Q: The target is alpha-ribazole phosphatase from Roseburia: MKVYLMRHGETDYNKKGLIQGTLDIPLNEFGLELAEKTKEGFKKEGLTFDYCYCSPLIRARQTAEIILRGTDTPLSYDERIREMNFGEGEGQKLADLSWNPALKNIDALFHAPEQYRATEQGESYEALLARVEDFLKHEIFPLEEKMKRVLICCHGGIIRAFLAYIKGLEIKDFWNSHQPNCSVNILEVKNQKIRILEEHKIYYTLPEEKKGSIL

The starting binder is a nanobody: QVQLVESGGGSVQPGESLRLSCQASGRISDFYNVAWYRQAPGKQRELVARIYRSGIEVYGDSAWGRFTISRDNTRNTVYLQMTSLNVEDTAVYYCNGKLIIELETLRTENYWGRGTQVTVSS

Predicted starting complex, target first:
Amino acid sequence: MKVYLMRHGETDYNKKGLIQGTLDIPLNEFGLELAEKTKEGFKKEGLTFDYCYCSPLIRARQTAEIILRGTDTPLSYDERIREMNFGEGEGQKLADLSWNPALKNIDALFHAPEQYRATEQGESYEALLARVEDFLKHEIFPLEEKMKRVLICCHGGIIRAFLAYIKGLEIKDFWNSHQPNCSVNILEVKNQKIRILEEHKIYYTLPEEKKGSIL
Amino acid sequence: QVQLVESGGGSVQPGESLRLSCQASGRISDFYNVAWYRQAPGKQRELVARIYRSGIEVYGDSAWGRFTISRDNTRNTVYLQMTSLNVEDTAVYYCNGKLIIELETLRTENYWGRGTQVTVSS
């Protein structure tokens, strides 16, 4: 079974460098366009999906709806694949993390991950990786004998958590993976075993100034 | 404090099978994951397979379809079953255990065995 792990299209928060997390920000016009181009790329390669898991956040829902438009692909929403909760960082500018003392913990989250300590408002890396593990074990592995291709539409942080889990990355390297909006990572599941086949695949030409933020 | 000891290496012919064992001095189930790595002469160490506490198994490209990792908590041992061996599988095979030492920061320590030699030649 192949698993297509896809980041949602662009939002205005991505464009402005604002931290989103659990904030329910919709796709902007360019984000809708990226999703359409990604659908066209899938069609050109003859890709069809037998099932889709989608984050409940609107930016992922809108992306999945565009990708699956005109298909019979069943879709379910799953809270385990929603974006990381960035707590007090949500709505803040990435550019403000380095100088704002009220955000030093969120600065550590992105720039010194081994020093990050989640508050009650946010999510730990342990909790994030635990949701990835639970989702793989209870949703993905049981589908292997039933499905050939599964789409997962979600977010930049949770995608990095999937990749970090599979690669066995040290937490200090968590944010090193490049994940443009509508990027696709391809996994293979066979005999209850998993590997990465391809990372950061895009189906559009992206001008340099339009490449998405880390989030 | 915790030691990992590999065994089961040796010389085999192409197409044969071999089973490696990694035994822990403590509880093997205390590790977040246990992995097999290999290093051939002049090459970098590469992942062969990893098993998580949850039972999830991850494989490197070289092992895919030929090797199987498994864990026996009763024996404090992780196994690597290798089949369809070829000359490119000749390497020292290392057991690695990753322990979470601080949950809040997800800090880890890595414990390495001394390795076991596998040689595939006709």

Where do they meet?

A: The nanobody's CDR2 lies against a target strand around I194 and nearby helix residues, including F141 and Y165, with binder framework residue W64 alongside. CDR3 reaches target R117, E126, L129 and E170. Numbering runs sequentially along each chain rather than by an antibody scheme. All structures and binding effects here are computed predictions, not measurements.

Q: Call the best design so far the template. Its E102, in CDR3, forms a salt bridge with target R117. Can you tell me whether E102T damages the interface?

A: Yes, predicted binding suffers. T102 has no steady target contact, probably because a short, neutral side chain cannot replace the charge pair. Binder S54 gains a hydrogen bond to target Y165, but the template keeps E102.

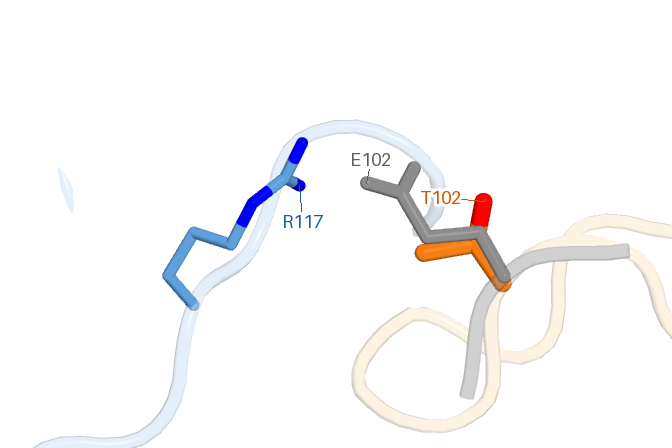
E102T beside target R117, with the old side chain gray, the new one orange and target residues blue. These views use one predicted model apiece and draw its polar contacts as dashes; the text follows the consensus of the predictions, so the two can differ.

Q: In CDR2, V58 rests against target I166 and I194, while R107 in CDR3 grazes target E114. Which way does V58L/R107E shift affinity?

A: Sharply downward in the prediction, so neither mutation is kept. The variant cannot be placed reliably on the target. Leucine may crowd a snug site, or the charge reversal may disturb CDR3; this trial cannot separate them.

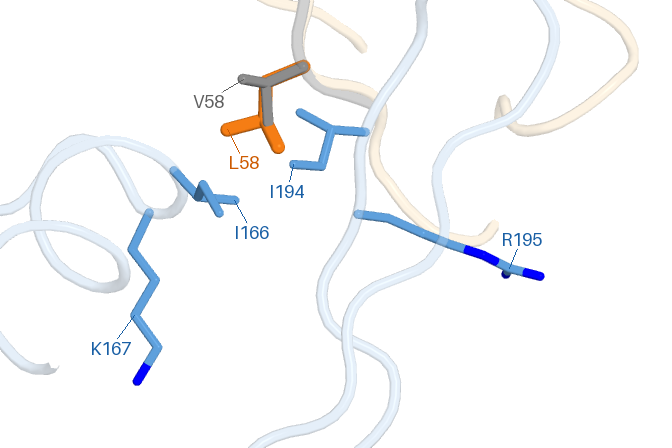
V58L, overlaid on the template's pose, near target I166, K167, I194 and R195.

Q: Y32 in CDR1 brushes target L129 and Y165. Y52 in CDR2 lies against Y165 and hydrogen-bonds to its backbone. What happens with Y32M/Y52Q?

A: Modelled binding gets much weaker, and the template stands. Q52 preserves both contacts, while M32 has no stable partner. Further away, binder K98 and T108 lose their bonds to target E170, and binder L106 leaves target I171. One or both tyrosines may help position CDR3.

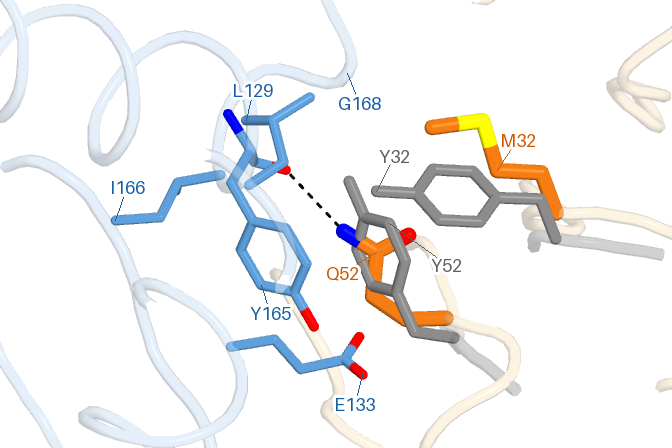
Y32M/Y52Q with target L129, E133, Y165, I166 and G168.

Q: E57 in CDR2 makes a backbone-to-backbone hydrogen bond with target I194. Would E57D outcompete the template?

A: No, it is predicted to lose. That bond disappears, and D57 only skims target Q192, K193 and I194. Aspartate generally suits strands less well than glutamate, so it may disturb the backbone pairing despite having the same charge.

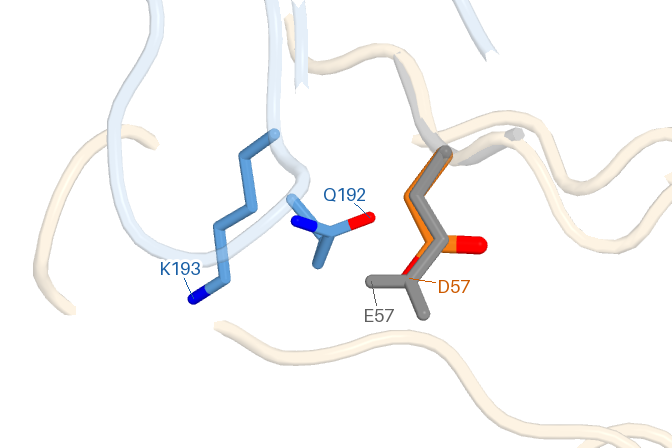
E57D beside target Q192 and K193.

Q: L103 in CDR3 makes only glancing contact with target E126. Does L103P damage the interface?

A: No, binding is expected to hold, though without a gain the template stays. P103 touches E126 just as lightly, suggesting that the leucine adds little and the loop tolerates proline's restricted backbone.

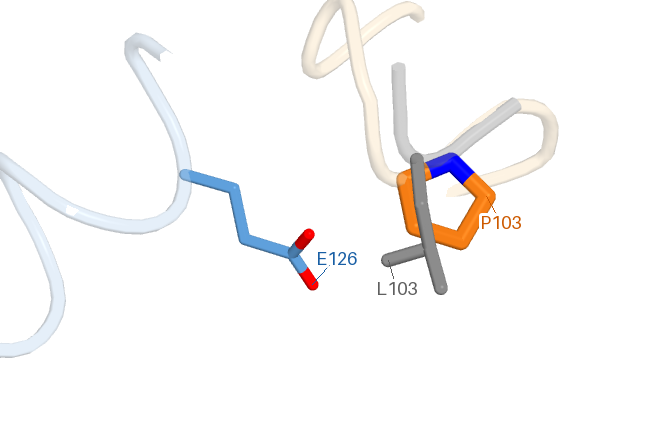
L103P beside target E126.

Q: Y59 in CDR2 leans on target K193 and pairs its backbone with target I194. Predict the direction in which Y59F shifts affinity.

A: Neither direction; computed affinity is about the same, and Y59 stays. F59 keeps both contacts, so the hydroxyl seems dispensable. Elsewhere, binder S54 gains a hydrogen bond to target Y165, while binder T68 loses its bond to K193.

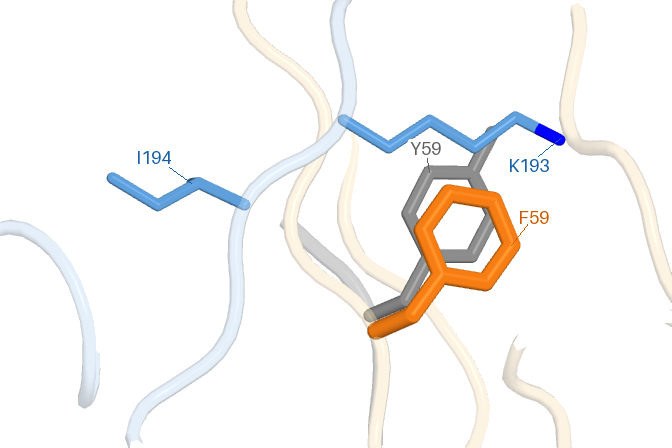
Y59F with target K193 and I194.

Q: I56 in CDR2 nestles against target F141 and Y165. What happens to binding if we go with I56V?

A: It is predicted to weaken, so I56 remains. Valine touches the same aromatic residues, but with one less carbon it probably fills the hydrophobic space less completely.

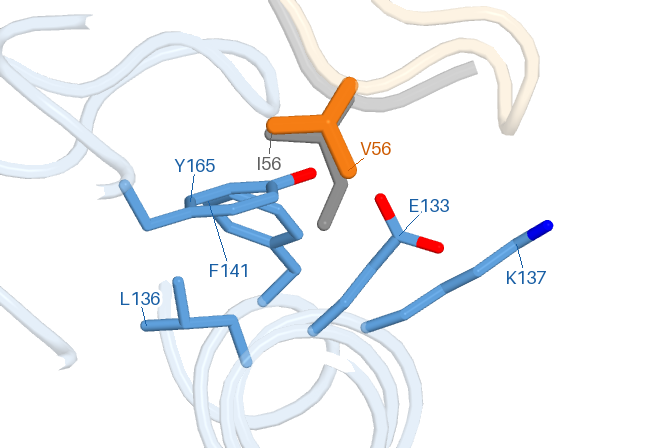
I56V among target E133, L136, K137, F141 and Y165.

Q: Back at binder Y32, with its light contact to target L129 and Y165, would Y32E outcompete the template?

A: No, the prediction is that it would lose. E32 sits close to target E133, and repulsion between the acids is a likely cause. Binder E104 also loses its salt bridge with target R117.

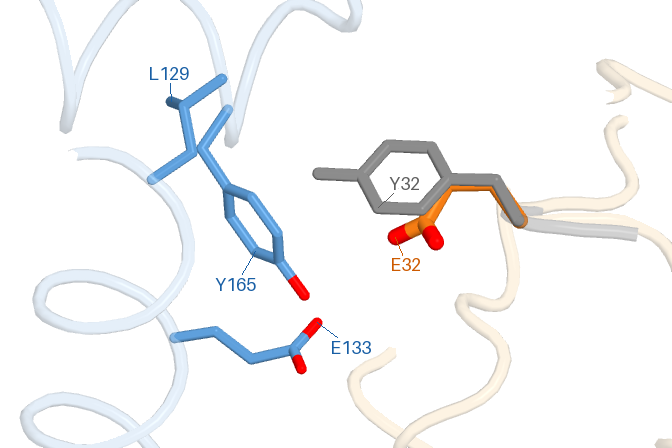
Y32E near target L129, E133 and Y165.

Q: R50 in CDR2 hydrogen-bonds to the backbone of target I166 and K167, and T108 in CDR3 to target E170. Does R50K/T108R harm the interface?

A: Yes, predicted binding suffers badly, and both are dropped. No dependable bound arrangement emerges. Lysine may fail to reproduce arginine's spread of hydrogen-bond donors, or R108 may be too bulky despite the nearby acid.

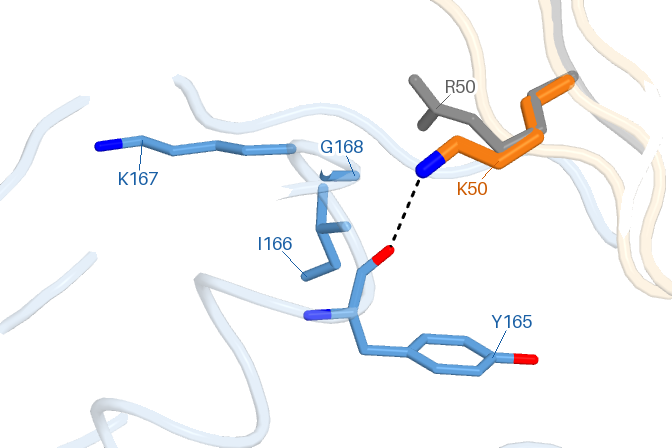
R50K beside target Y165, I166, K167 and G168.

Q: S54 in CDR2 touches and hydrogen-bonds to target E133, while binder I56 meets target F141 and Y165. Which way does S54A/I56V move affinity?

A: Downward, by prediction, leaving the template unchanged. A54 still touches E133 but loses the hydrogen bond, and its backbone bonds to target K137. V56 keeps its aromatic neighbors. I56V alone is already unfavorable, so S54A does not rescue it, but its own effect is unclear.

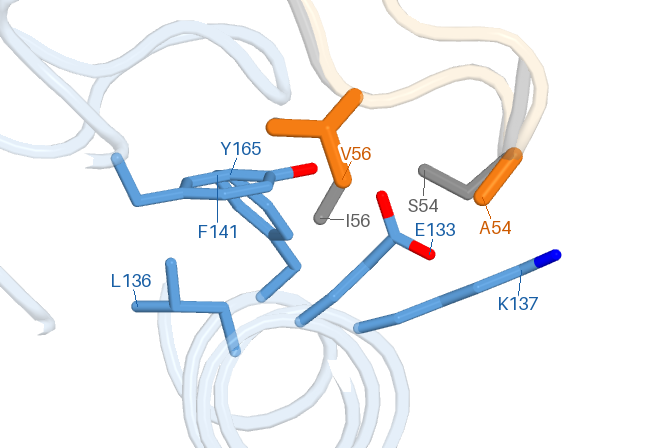
S54A/I56V with target E133, K137, F141 and Y165.

Q: Binder E57 pairs with target I194 through its backbone. What happens if we go with E57W?

A: Computed binding gets far weaker, so E57 stays. The model finds no trustworthy placement, leaving no contacts to explain the drop. The large indole may be hard to accommodate while the strands stay paired.

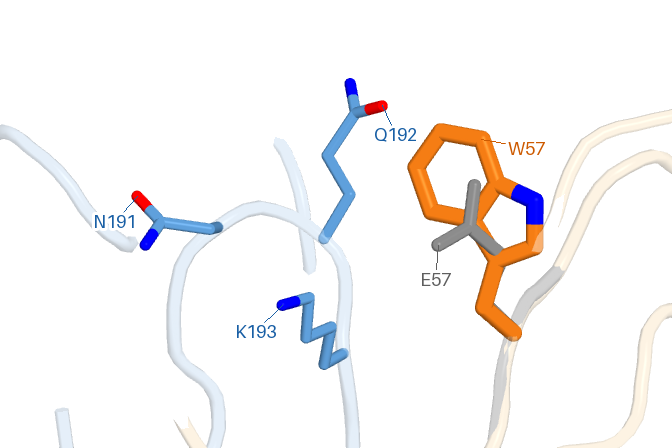
E57W near target N191, Q192 and K193.

Q: Binder R50 holds the backbone of target I166 and K167, and L106 in CDR3 sits among target Y125, E126, L129 and I171. Would R50N/L106Q outcompete the template?

A: No, it is expected to lose by a wide margin, and its position on the target is uncertain. Asparagine may be too short to reach the backbone, and glutamine too polar for a largely hydrophobic patch. Either or both could be responsible.

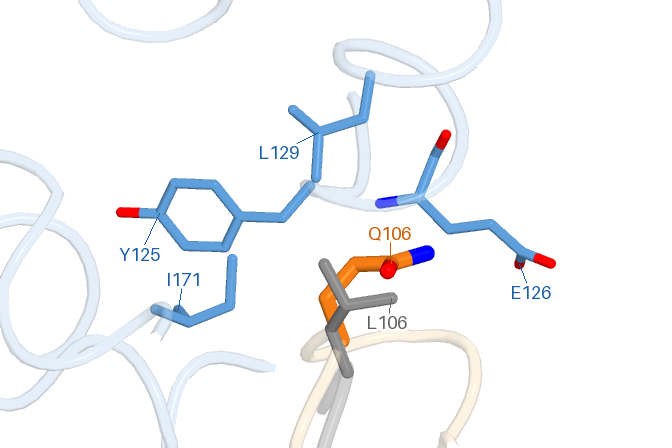
L106Q among target Y125, E126, L129 and I171.

Q: Binder L103 only grazes target E126. Can you tell me whether L103R damages the interface?

A: No, it is predicted to benefit binding, and this variant becomes the template. R103 lies against E126 and forms a salt bridge with it. A long, positive side chain apparently exploits an acid that leucine and proline hardly engage.

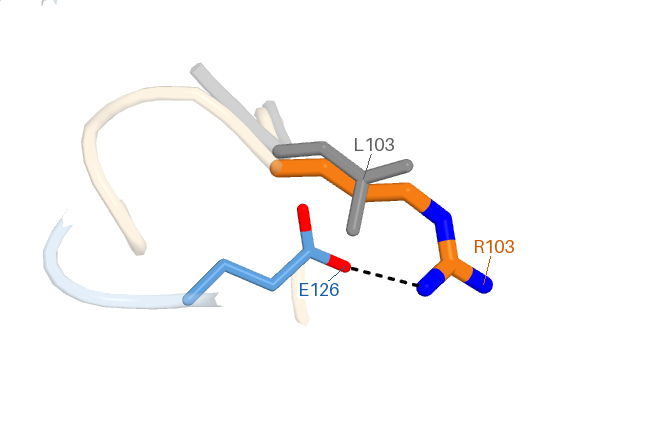
L103R beside target E126.

Q: Binder R50 bonds to the backbone of target I166 and K167, and binder E102 pairs with target R117. Predict how R50Y/E102W shifts affinity.

A: Steeply downward in the model, so neither is adopted. There is no reliable bound structure to inspect. Tryptophan cannot make the salt bridge, and tyrosine probably cannot match arginine's hydrogen bonding, but their shares of the loss are unknown.

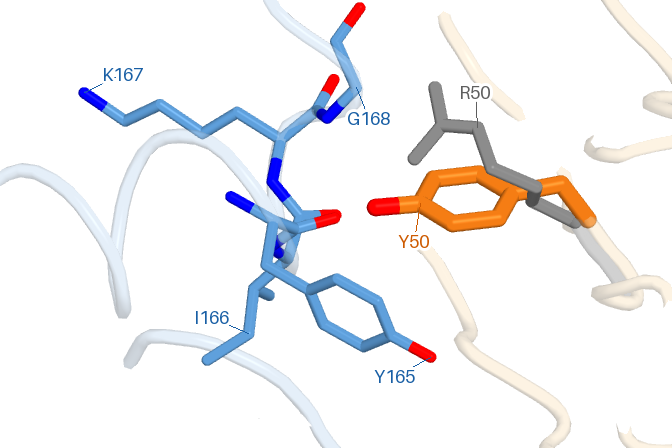
R50Y, overlaid on the template's pose, near target Y165, I166, K167 and G168.

Q: In the template's CDR3, E104 forms a salt bridge with target R117, and L106 contacts target Y125, E126 and L129. What happens with E104A/L106F?

A: Predicted binding improves, and both join R103 in the template. A104 only brushes target Y116 and R117, while F106 keeps E126 and L129 and trades Y125 for target I171. Binder K98 gains a hydrogen bond to the backbone of target G168, and binder T105 leaves target E114. The ring may fill the patch better, though neither mutation is tested alone.

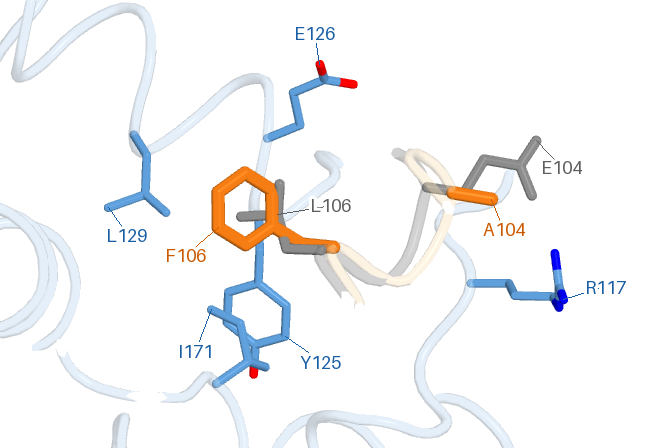
E104A/L106F with target R117, Y125, E126, L129 and I171.

Q: Binder Y59 contacts target K193 and the backbone of I194, and binder E102 still pairs with target R117. Would Y59I/E102D outcompete the template?

A: Yes, it is predicted to, and both are carried forward. I59 and D102 preserve those contacts. Target K193 gains a salt bridge with binder E57, and its hydrogen bond with binder T68 gives way to packing. Binder T105 regains target E114, while binder V58 leaves I194. Isoleucine's preference for strands or aspartate's shorter reach might help, but neither can take the credit.

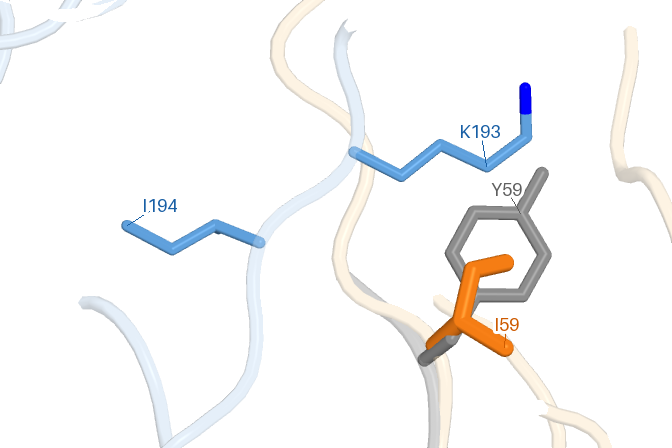
Y59I beside target K193 and I194.

Q: N110 in CDR3 hydrogen-bonds to target E170, and binder R50 to the backbone of target I166 and K167. Does R50Y/N110R damage the interface?

A: Yes, modelled binding suffers greatly, and the template stands. R110 forms a salt bridge with E170 and bonds to the backbone of target G168. Y50 touches K167 and G168 and keeps the K167 bond, but loses the one to I166. Binder S54, W64 and T68 also lose interactions with target K137, E188 and K193, respectively. Replacing R50 may unsettle the wider interface, though R110 could contribute.

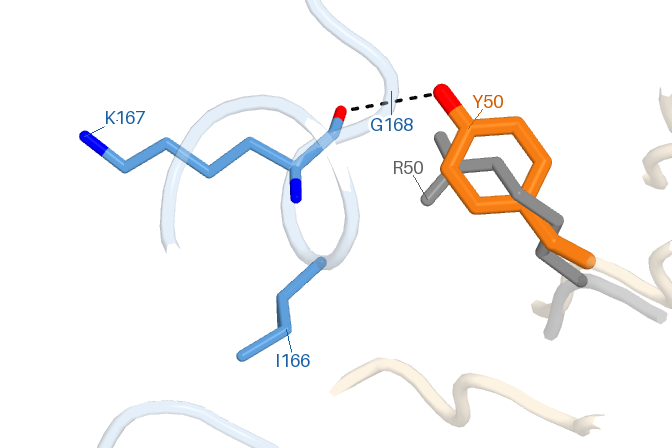
R50Y with target I166, K167 and G168.

Q: Which design comes out best overall?

A: The one carrying Y59I/E102D/L103R/E104A/L106F, with a confidently modelled interface and far better predicted binding than the start: QVQLVESGGGSVQPGESLRLSCQASGRISDFYNVAWYRQAPGKQRELVARIYRSGIEVIGDSAWGRFTISRDNTRNTVYLQMTSLNVEDTAVYYCNGKLIIDRATFRTENYWGRGTQVTVSS

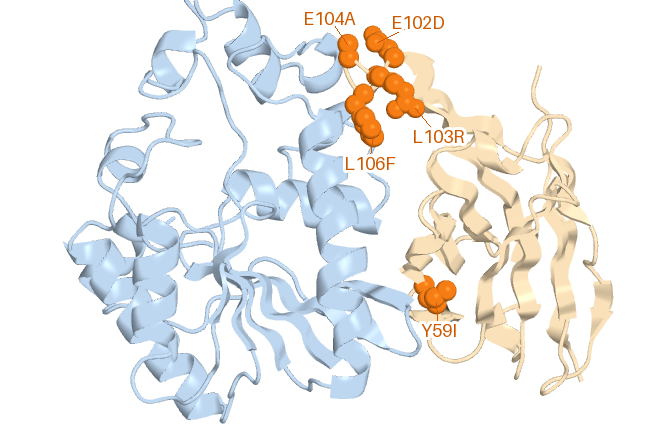
The final complex, with the target pale blue, the binder pale orange and the mutated side chains as orange spheres.

Q: So what does this target want from a binder?

A: In CDR2, the predictions favor backbone pairing with target I194 through E57 and I59, with isoleucine at 56 against target F141 and Y165. They also favor keeping R50 on the backbone of target I166 and K167: every variant replacing it fares far worse, although each carries another mutation. Binder Y52, S54 and V58 fill out this surface. Framework W64 lies across the target strands and D61 pairs with target R195, but neither is varied.

In CDR3, they favor complementary charges: an acid at 102 for target R117 and arginine at 103 for target E126, with binder K98, T108 and N110 retained around target E170. A large hydrophobic residue at 106 appears to suit target L129 and I171, and alongside F106 the acid at 104 can go.

The predictions argue against shrinking binder I56, putting aspartate or tryptophan at 57, removing the charge at 102, replacing both Y32 and Y52, or placing an acid at 32 beside target E133.